Interviewer: The target is an F-box domain-containing protein from Bdelloidea.

Target sequence: MKDLLVEFDDLPDEILIYIFKKLYNVQVLYSLMGVNQRLNRIVHDTIFTRDLCLLEYVPDNKTSSSLSDPILDQFCSKILPEIGHRIKTLYLEQTSMKRILHATNYPNLNNLSLFHIDSETPMSLFDGKRFSLIDFILELISY

Starting binder: MKVGDTKNYKEIKGQTLYEGKLEDIYRHYFKPKSDPEAKEPALIIEFIKLGKNRWNIHIQLLR

Modelled complex:
Amino acid sequence: MKDLLVEFDDLPDEILIYIFKKLYNVQVLYSLMGVNQRLNRIVHDTIFTRDLCLLEYVPDNKTSSSLSDPILDQFCSKILPEIGHRIKTLYLEQTSMKRILHATNYPNLNNLSLFHIDSETPMSLFDGKRFSLIDFILELISY
Amino acid sequence: MKVGDTKNYKEIKGQTLYEGKLEDIYRHYFKPKSDPEAKEPALIIEFIKLGKNRWNIHIQLLR
Repeated sequence: MKDLLVEFDDLPDEILIYIFKKLYNVQVLYSLMGVNQRLNRIVHDTIFTRDLCLLEYVPDNKTSSSLSDPILDQFCSKILPEIGHRIKTLYLEQTSMKRILHATNYPNLNNLSLFHIDSETPMSLFDGKRFSLIDFILELISY
Repeated sequence: MKVGDTKNYKEIKGQTLYEGKLEDIYRHYFKPKSDPEAKEPALIIEFIKLGKNRWNIHIQLLR
């Protein structure tokens, strides 16, 4: 990614945004956040931060899985704490959803989608004696 | 919602994440804890059954 940054110096911000829109937002944020001041400003734009799909879709099996460990680690430790307030829609899968939801606060979150949840009693995620995801979500957005 | 409509179609930059039938959708409405007498719910949760023990769950916060 650093070698591509030298080639981008000549292009206006609008052209860079057009190019980056061809990538998944996860790839844009993981690869470019914090690289330099200009790119950091560009990738904080709502185009890249508003709707975030933090899963890998496997079309052959119509299933989803977690992001790779390096990507998930950087999102949970650095990226999500920095942009969590910009996120309006999150798309998550079962194995990483709890870690992601605990990584930061999401005060402006409007939509949360959980894909391919393996459960006989999915309501128990929201009304369990030990953990209420409803209470947790309401606490995350109670500002 | 009409018979045969595909409501649960989600796309994120060309990825189709799921689809389901209307009869497989279970919607629940929750009122705010701070105002249980509110006329409108604070959030909607949709459970979309994809198969045995397999679900998509969509949570919409109303504010």

Designer: All structures and outcomes here are computed predictions about the interface, not measurements.

Interviewer: How do you rate K13L+W55T+I57L as a change to the binder?

Designer: Harmful, by prediction. L13 trades hydrogen bonds to the target's K21, L23 and N25 for contact with F115. T55 and L57 keep their backbone pairing, but lose target P122, and I117 and F126, respectively. The binder shifts, and thinner hydrophobic contact may contribute to the loss.

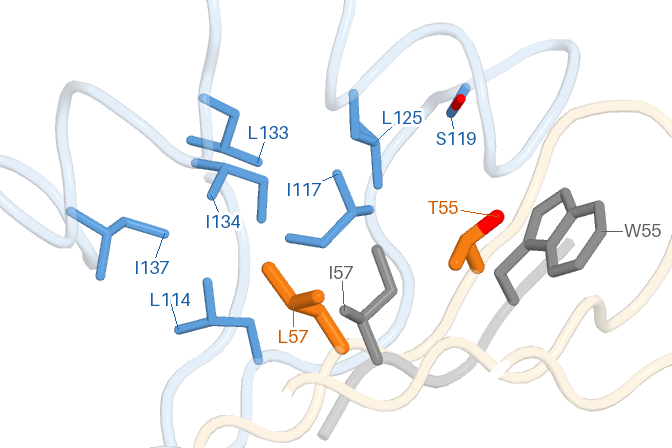
I57L and W55T near target L114, I117 and S119, with old side chains gray, new ones orange and target residues blue. Throughout, dashed lines are the polar contacts of just the one model drawn; the description keeps to bonds found in a majority of the models.

Interviewer: Is L17F+L50V+R63V worse at binding than the parent sequence?

Designer: Yes, it is predicted to be far worse. The binder sits differently. F17 gives up the target's Y57, Y91 and F115, V50 makes no lasting contact, and V63 loses arginine's hydrogen bonds to the target backbone at P107 and L109. No single replacement can be blamed.

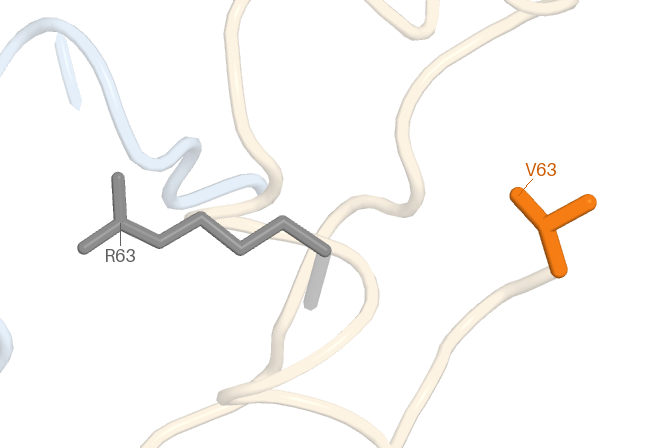
R63V, with the old binder laid onto the new pose and no target residue close enough to draw.

Interviewer: With D24S+P32R+L61I, would the complex be more or less stable?

Designer: More stable in the prediction, so this becomes the parent sequence. I61 keeps the backbone bond to target N110 and lies against L109, where leucine reached I137 and I141. R32 only grazes target I141, and position 24 stays out of contact. These small changes don't clearly explain the gain.

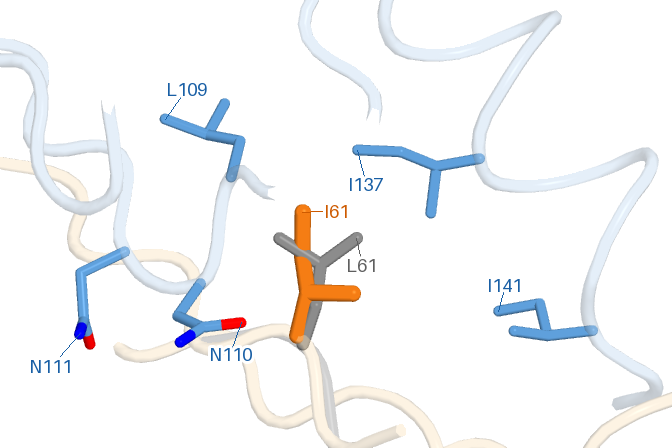
L61I near target L109, N110, I137 and I141.

Interviewer: What is the net effect of Y18F+L50Q+I57K?

Designer: A predicted net loss. F18 still meets the target's F115, and Q50 loses only a glancing contact. K57 keeps its backbone pairing but exchanges target F126 for L133. It brings a charge among hydrophobic side chains, which I suspect is costly.

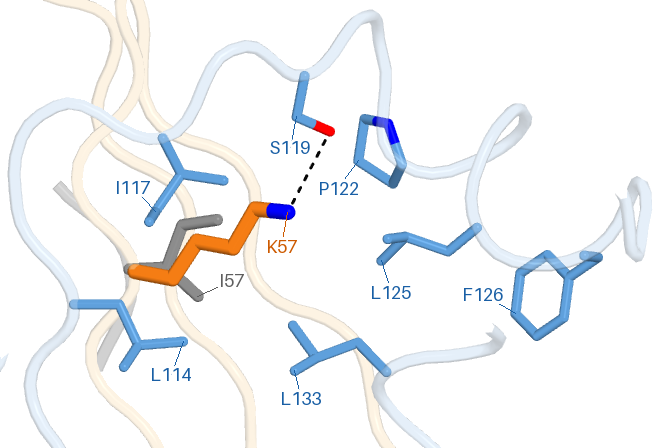
I57K near target L114, I117, F126 and L133.

Interviewer: Does I12F+H28W+N56A weaken the binder's hold?

Designer: Yes, the predicted hold is greatly reduced, and no reliable placement emerges. In the parent sequence, I12 brushes target Y24, H28 touches M123, and N56 rests against F115 while hydrogen-bonding to the H116 backbone. Alanine cannot make that side-chain bond, and the larger rings might crowd their surroundings, but the cause is unresolved.

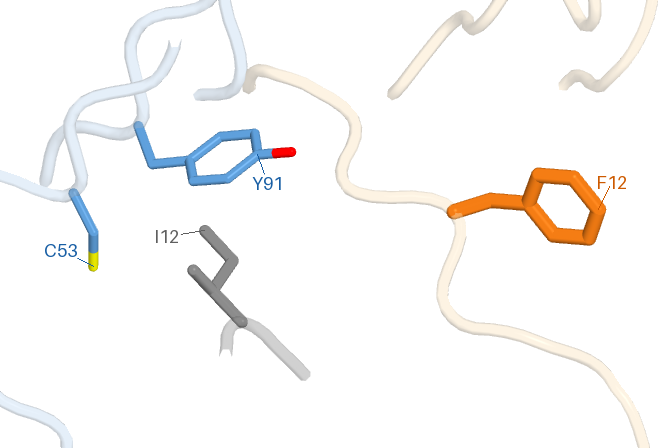
I12F near target C53 and Y91, with the variant laid onto the earlier design's pose.

Interviewer: How would you rate V3I+E23Y+K49R?

Designer: Beneficial, by prediction, and it becomes the parent sequence. I3 reaches the target's F126, which valine did not, while Y23 and R49 stay out of contact. As the binder shifts, its K7 forms a salt bridge with target E139 and its Y9 meets L138, though its I59 leaves F126. Recruiting the binder's N-terminal stretch plausibly helps, but I can't credit one replacement.

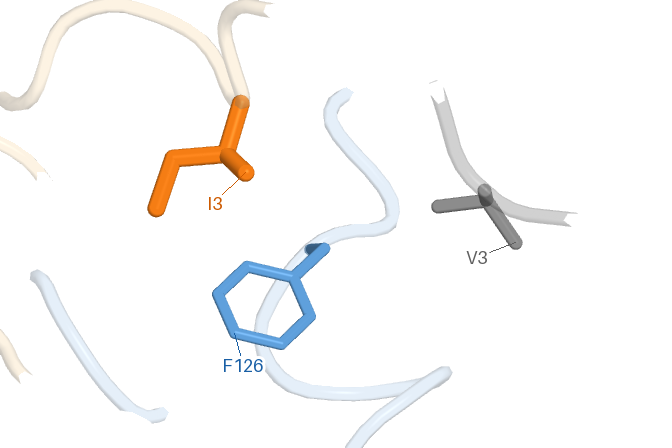
V3I beside target F126, with the old binder laid onto the new pose.

Interviewer: Does W55M+Q60Y+I61N bind less well than the parent sequence?

Designer: Yes, it is expected to be worse. M55 keeps target P122 and adds S119 and T121, and Y60 settles against N111. N61 retains its backbone bond but loses the target's I141. Putting a polar amide beside that hydrophobic residue may outweigh the added contacts.

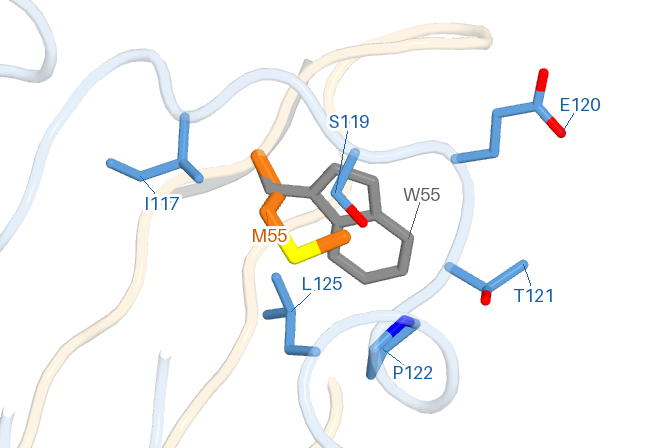
W55M near target S119, T121 and P122.

Interviewer: Would K2E+Y9F+I12L make the complex more or less stable?

Designer: About equally stable, as modelled. Binder positions 2 and 12 have no persistent target contact before or after. F9 lies against the target's L138 just as tyrosine does, suggesting the hydroxyl is dispensable.

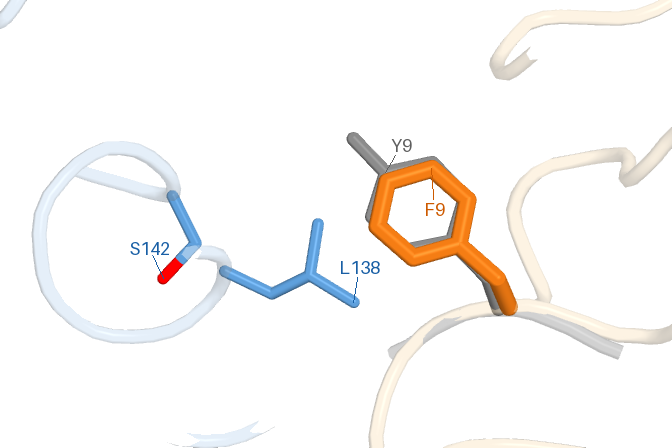
Y9F near target L138 and S142.

Interviewer: What does Y9F+R54T+H58E do to binding overall?

Designer: No net effect is predicted. F9 stays against target L138, and T54 still touches H116. E58 loses the target's F115 but keeps the hydrogen bond to S113, so another polar side chain can apparently stand in for histidine.

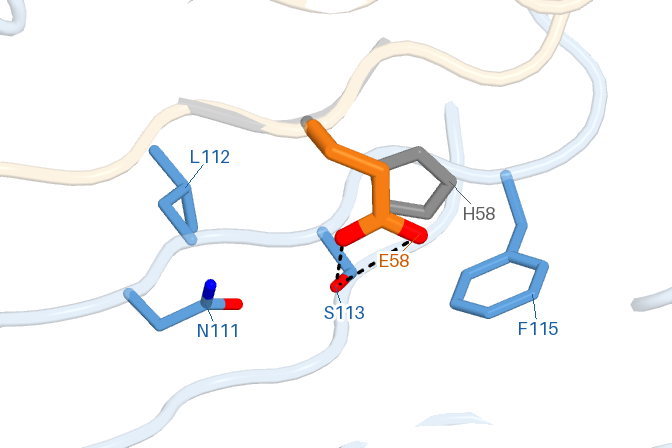
H58E near target S113 and F115.

Interviewer: Does Y23E+S24D+I61L loosen the grip on the target?

Designer: Yes, the computed grip is far weaker. All three restore starting residues. E23 and D24 stay clear of the target, and L61 keeps its N110 and I141 contacts. Yet the binder shifts, and its I3, K7 and L43 lose target F126, E139 and L138, respectively. The neighboring acids might act indirectly through the fold, but local contacts don't explain it.

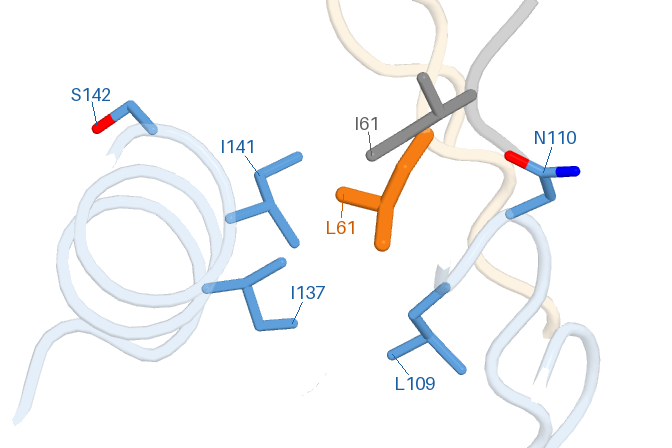
I61L near target N110 and I141.

Interviewer: What is your rating of Y9W+F47L+Q60I?

Designer: Neutral, by prediction. W9 keeps the target's L138, and I60 skims N110 and N111 as glutamine does. L47 loses target F126 and only brushes P122, so that aromatic contact seems expendable in this combination.

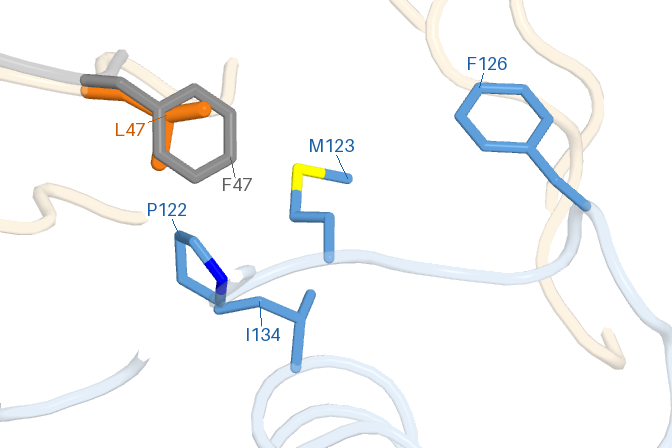
F47L near target P122 and F126.

Interviewer: Is F47W+I59Q+I61T a poorer binder than the parent sequence?

Designer: Yes, it is predicted to be much poorer, with no trustworthy bound arrangement. In the parent sequence, F47 meets target F126, while I59 and I61 lie against L112 and I141. Making both isoleucines polar plausibly undermines that hydrophobic face, though tryptophan's bulk could also contribute.

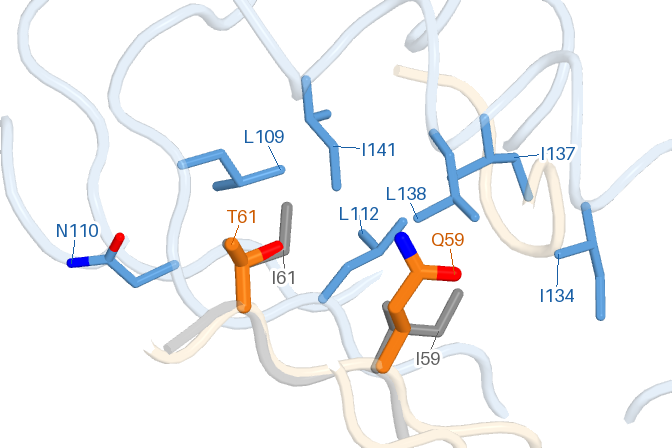
I59Q and I61T near target L112, I137 and I141, with the variant laid onto the earlier design's pose.

Interviewer: How does the complex's stability change with E11L+I12L+H58Q?

Designer: It stays about the same in the prediction. Positions 11 and 12 remain off the interface. Q58 gives up resting against the target's S113 and F115, but hydrogen-bonds to S113 and N111. Again, a polar side chain seems sufficient here.

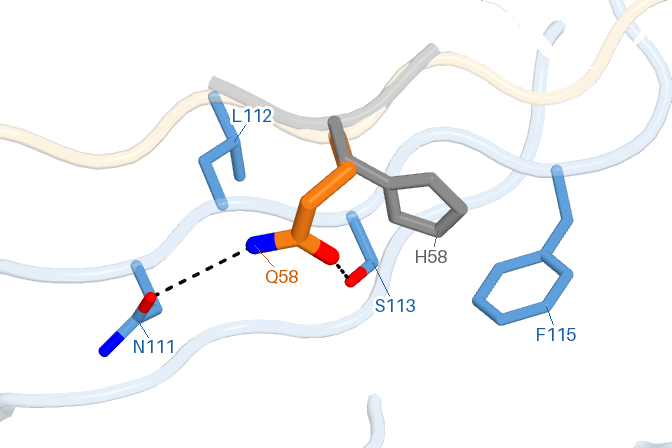
H58Q near target N111, S113 and F115.

Interviewer: What is the net result of L50I+I61M+R63Y?

Designer: No predicted change in binding. I50 sits closer against target H116, and M61 preserves the hydrophobic contact with I141. Y63 loses arginine's hydrogen bonds to target P107, L109 and N110. Gains elsewhere, including a salt bridge from binder R54 to target D118, may compensate.

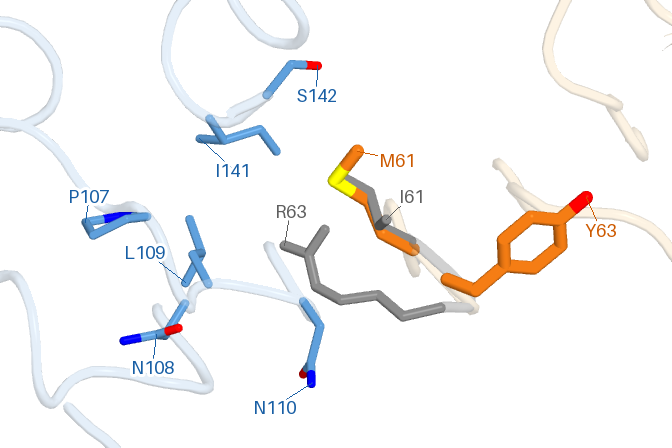
I61M and R63Y near target P107, L109, N110 and I141.

Interviewer: Does I3L+R54H+I59K reduce how well the binder holds on?

Designer: Yes, sharply in the prediction, and the binder docks differently. L3 moves from target F126 to P122 and M123, and H54 moves from H116 to S113 and F115. K59 pairs with the backbone of target N110 instead of L112. The strand has apparently slipped out of register, perhaps because lysine's charge is poorly suited to the hydrophobic site isoleucine fills.

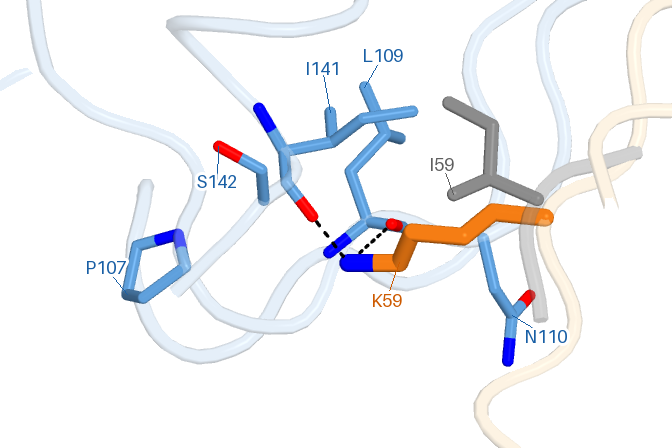
I59K near target L109, N110 and I141, with the old binder laid onto the new pose.

Interviewer: Where would you place Y9F+N53R+I59V?

Designer: It is predicted to be neutral. R53 adds salt bridges to the target's D118 and E120 and keeps the S119 backbone bond. The shorter V59 still pairs with target L112 but loses side-chain contact, and this time F9 leaves L138. Gains and losses may cancel, or exposed salt bridges may simply add little.

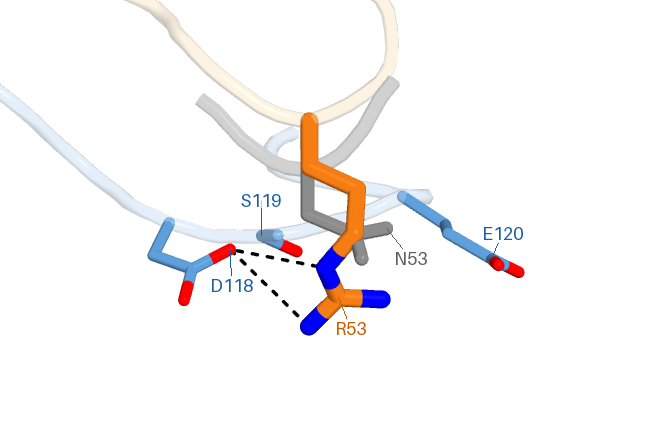
N53R near target D118, S119 and E120.

Interviewer: Is R54Q+Q60R+R63I worse at binding than the parent sequence?

Designer: No, it is computed to be equivalent. Q54 leaves target H116 and grazes I117, while R60 remains marginal to N110 and N111. I63 loses the hydrogen bonds to the target's P107–N110 loop, again suggesting that the terminal arginine is optional.

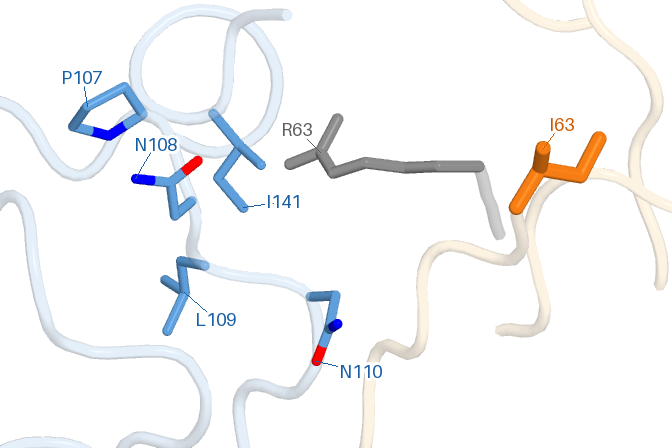
R63I near target P107, L109 and N110.

Interviewer: Would L43V+I45K+F47Y leave the complex more or less stable?

Designer: Less stable, as modelled. The shorter V43 hardly reaches the target's L138, and Y47 moves from F126 to P122 and M123. K45 still meets target I134, but now carries a charge beside it. Together they probably make a poorer cover for the target's hydrophobic helical surface.

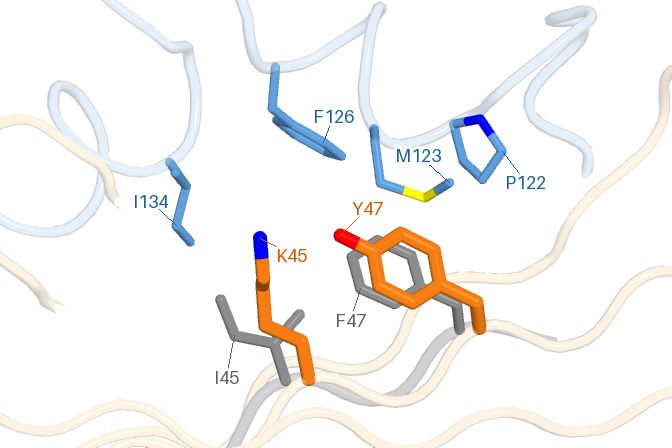
F47Y and I45K near target P122, M123, F126 and I134.

Interviewer: Which design comes out best overall?

Designer: The one carrying D24S+P32R+L61I and V3I+E23Y+K49R. It is predicted to bind better than the start, with a confidently modelled interface.

Final binder: MKIGDTKNYKEIKGQTLYEGKLYSIYRHYFKRKSDPEAKEPALIIEFIRLGKNRWNIHIQILR

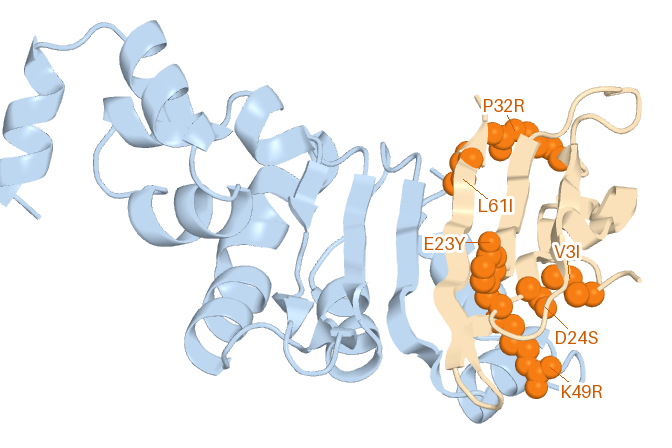
The whole final complex, with the target pale blue, the binder pale orange and side chains that differ from the start as orange spheres.

Interviewer: What does this target want from a binder?

Designer: The predictions favor a strand pairing in register with the target's N110–S119 stretch, through the backbones of binder residues 53, 55, 57, 59 and 61. They favor hydrophobic side chains along one face: W55 against target P122, I57 against L114 and I117, I59 against L112, and isoleucine or methionine at 61 against I141. On the other face, N56 bonds to the target's H116 backbone, and position 58 accepts histidine, glutamate or glutamine bonding to S113.

Over the target's helices, the favored design puts I3 and F47 against F126, I45 against I134, L43 and an aromatic residue at 9 against L138, and K7 opposite E139. Binder positions 54, 60 and 63 tolerate variety.

The predictions argue against lysine at binder positions 45, 57 or 59, polar residues at 59 or 61, and restoring E23, D24 and L61 together. Each warning comes from combined replacements, so the individual effects remain inferences.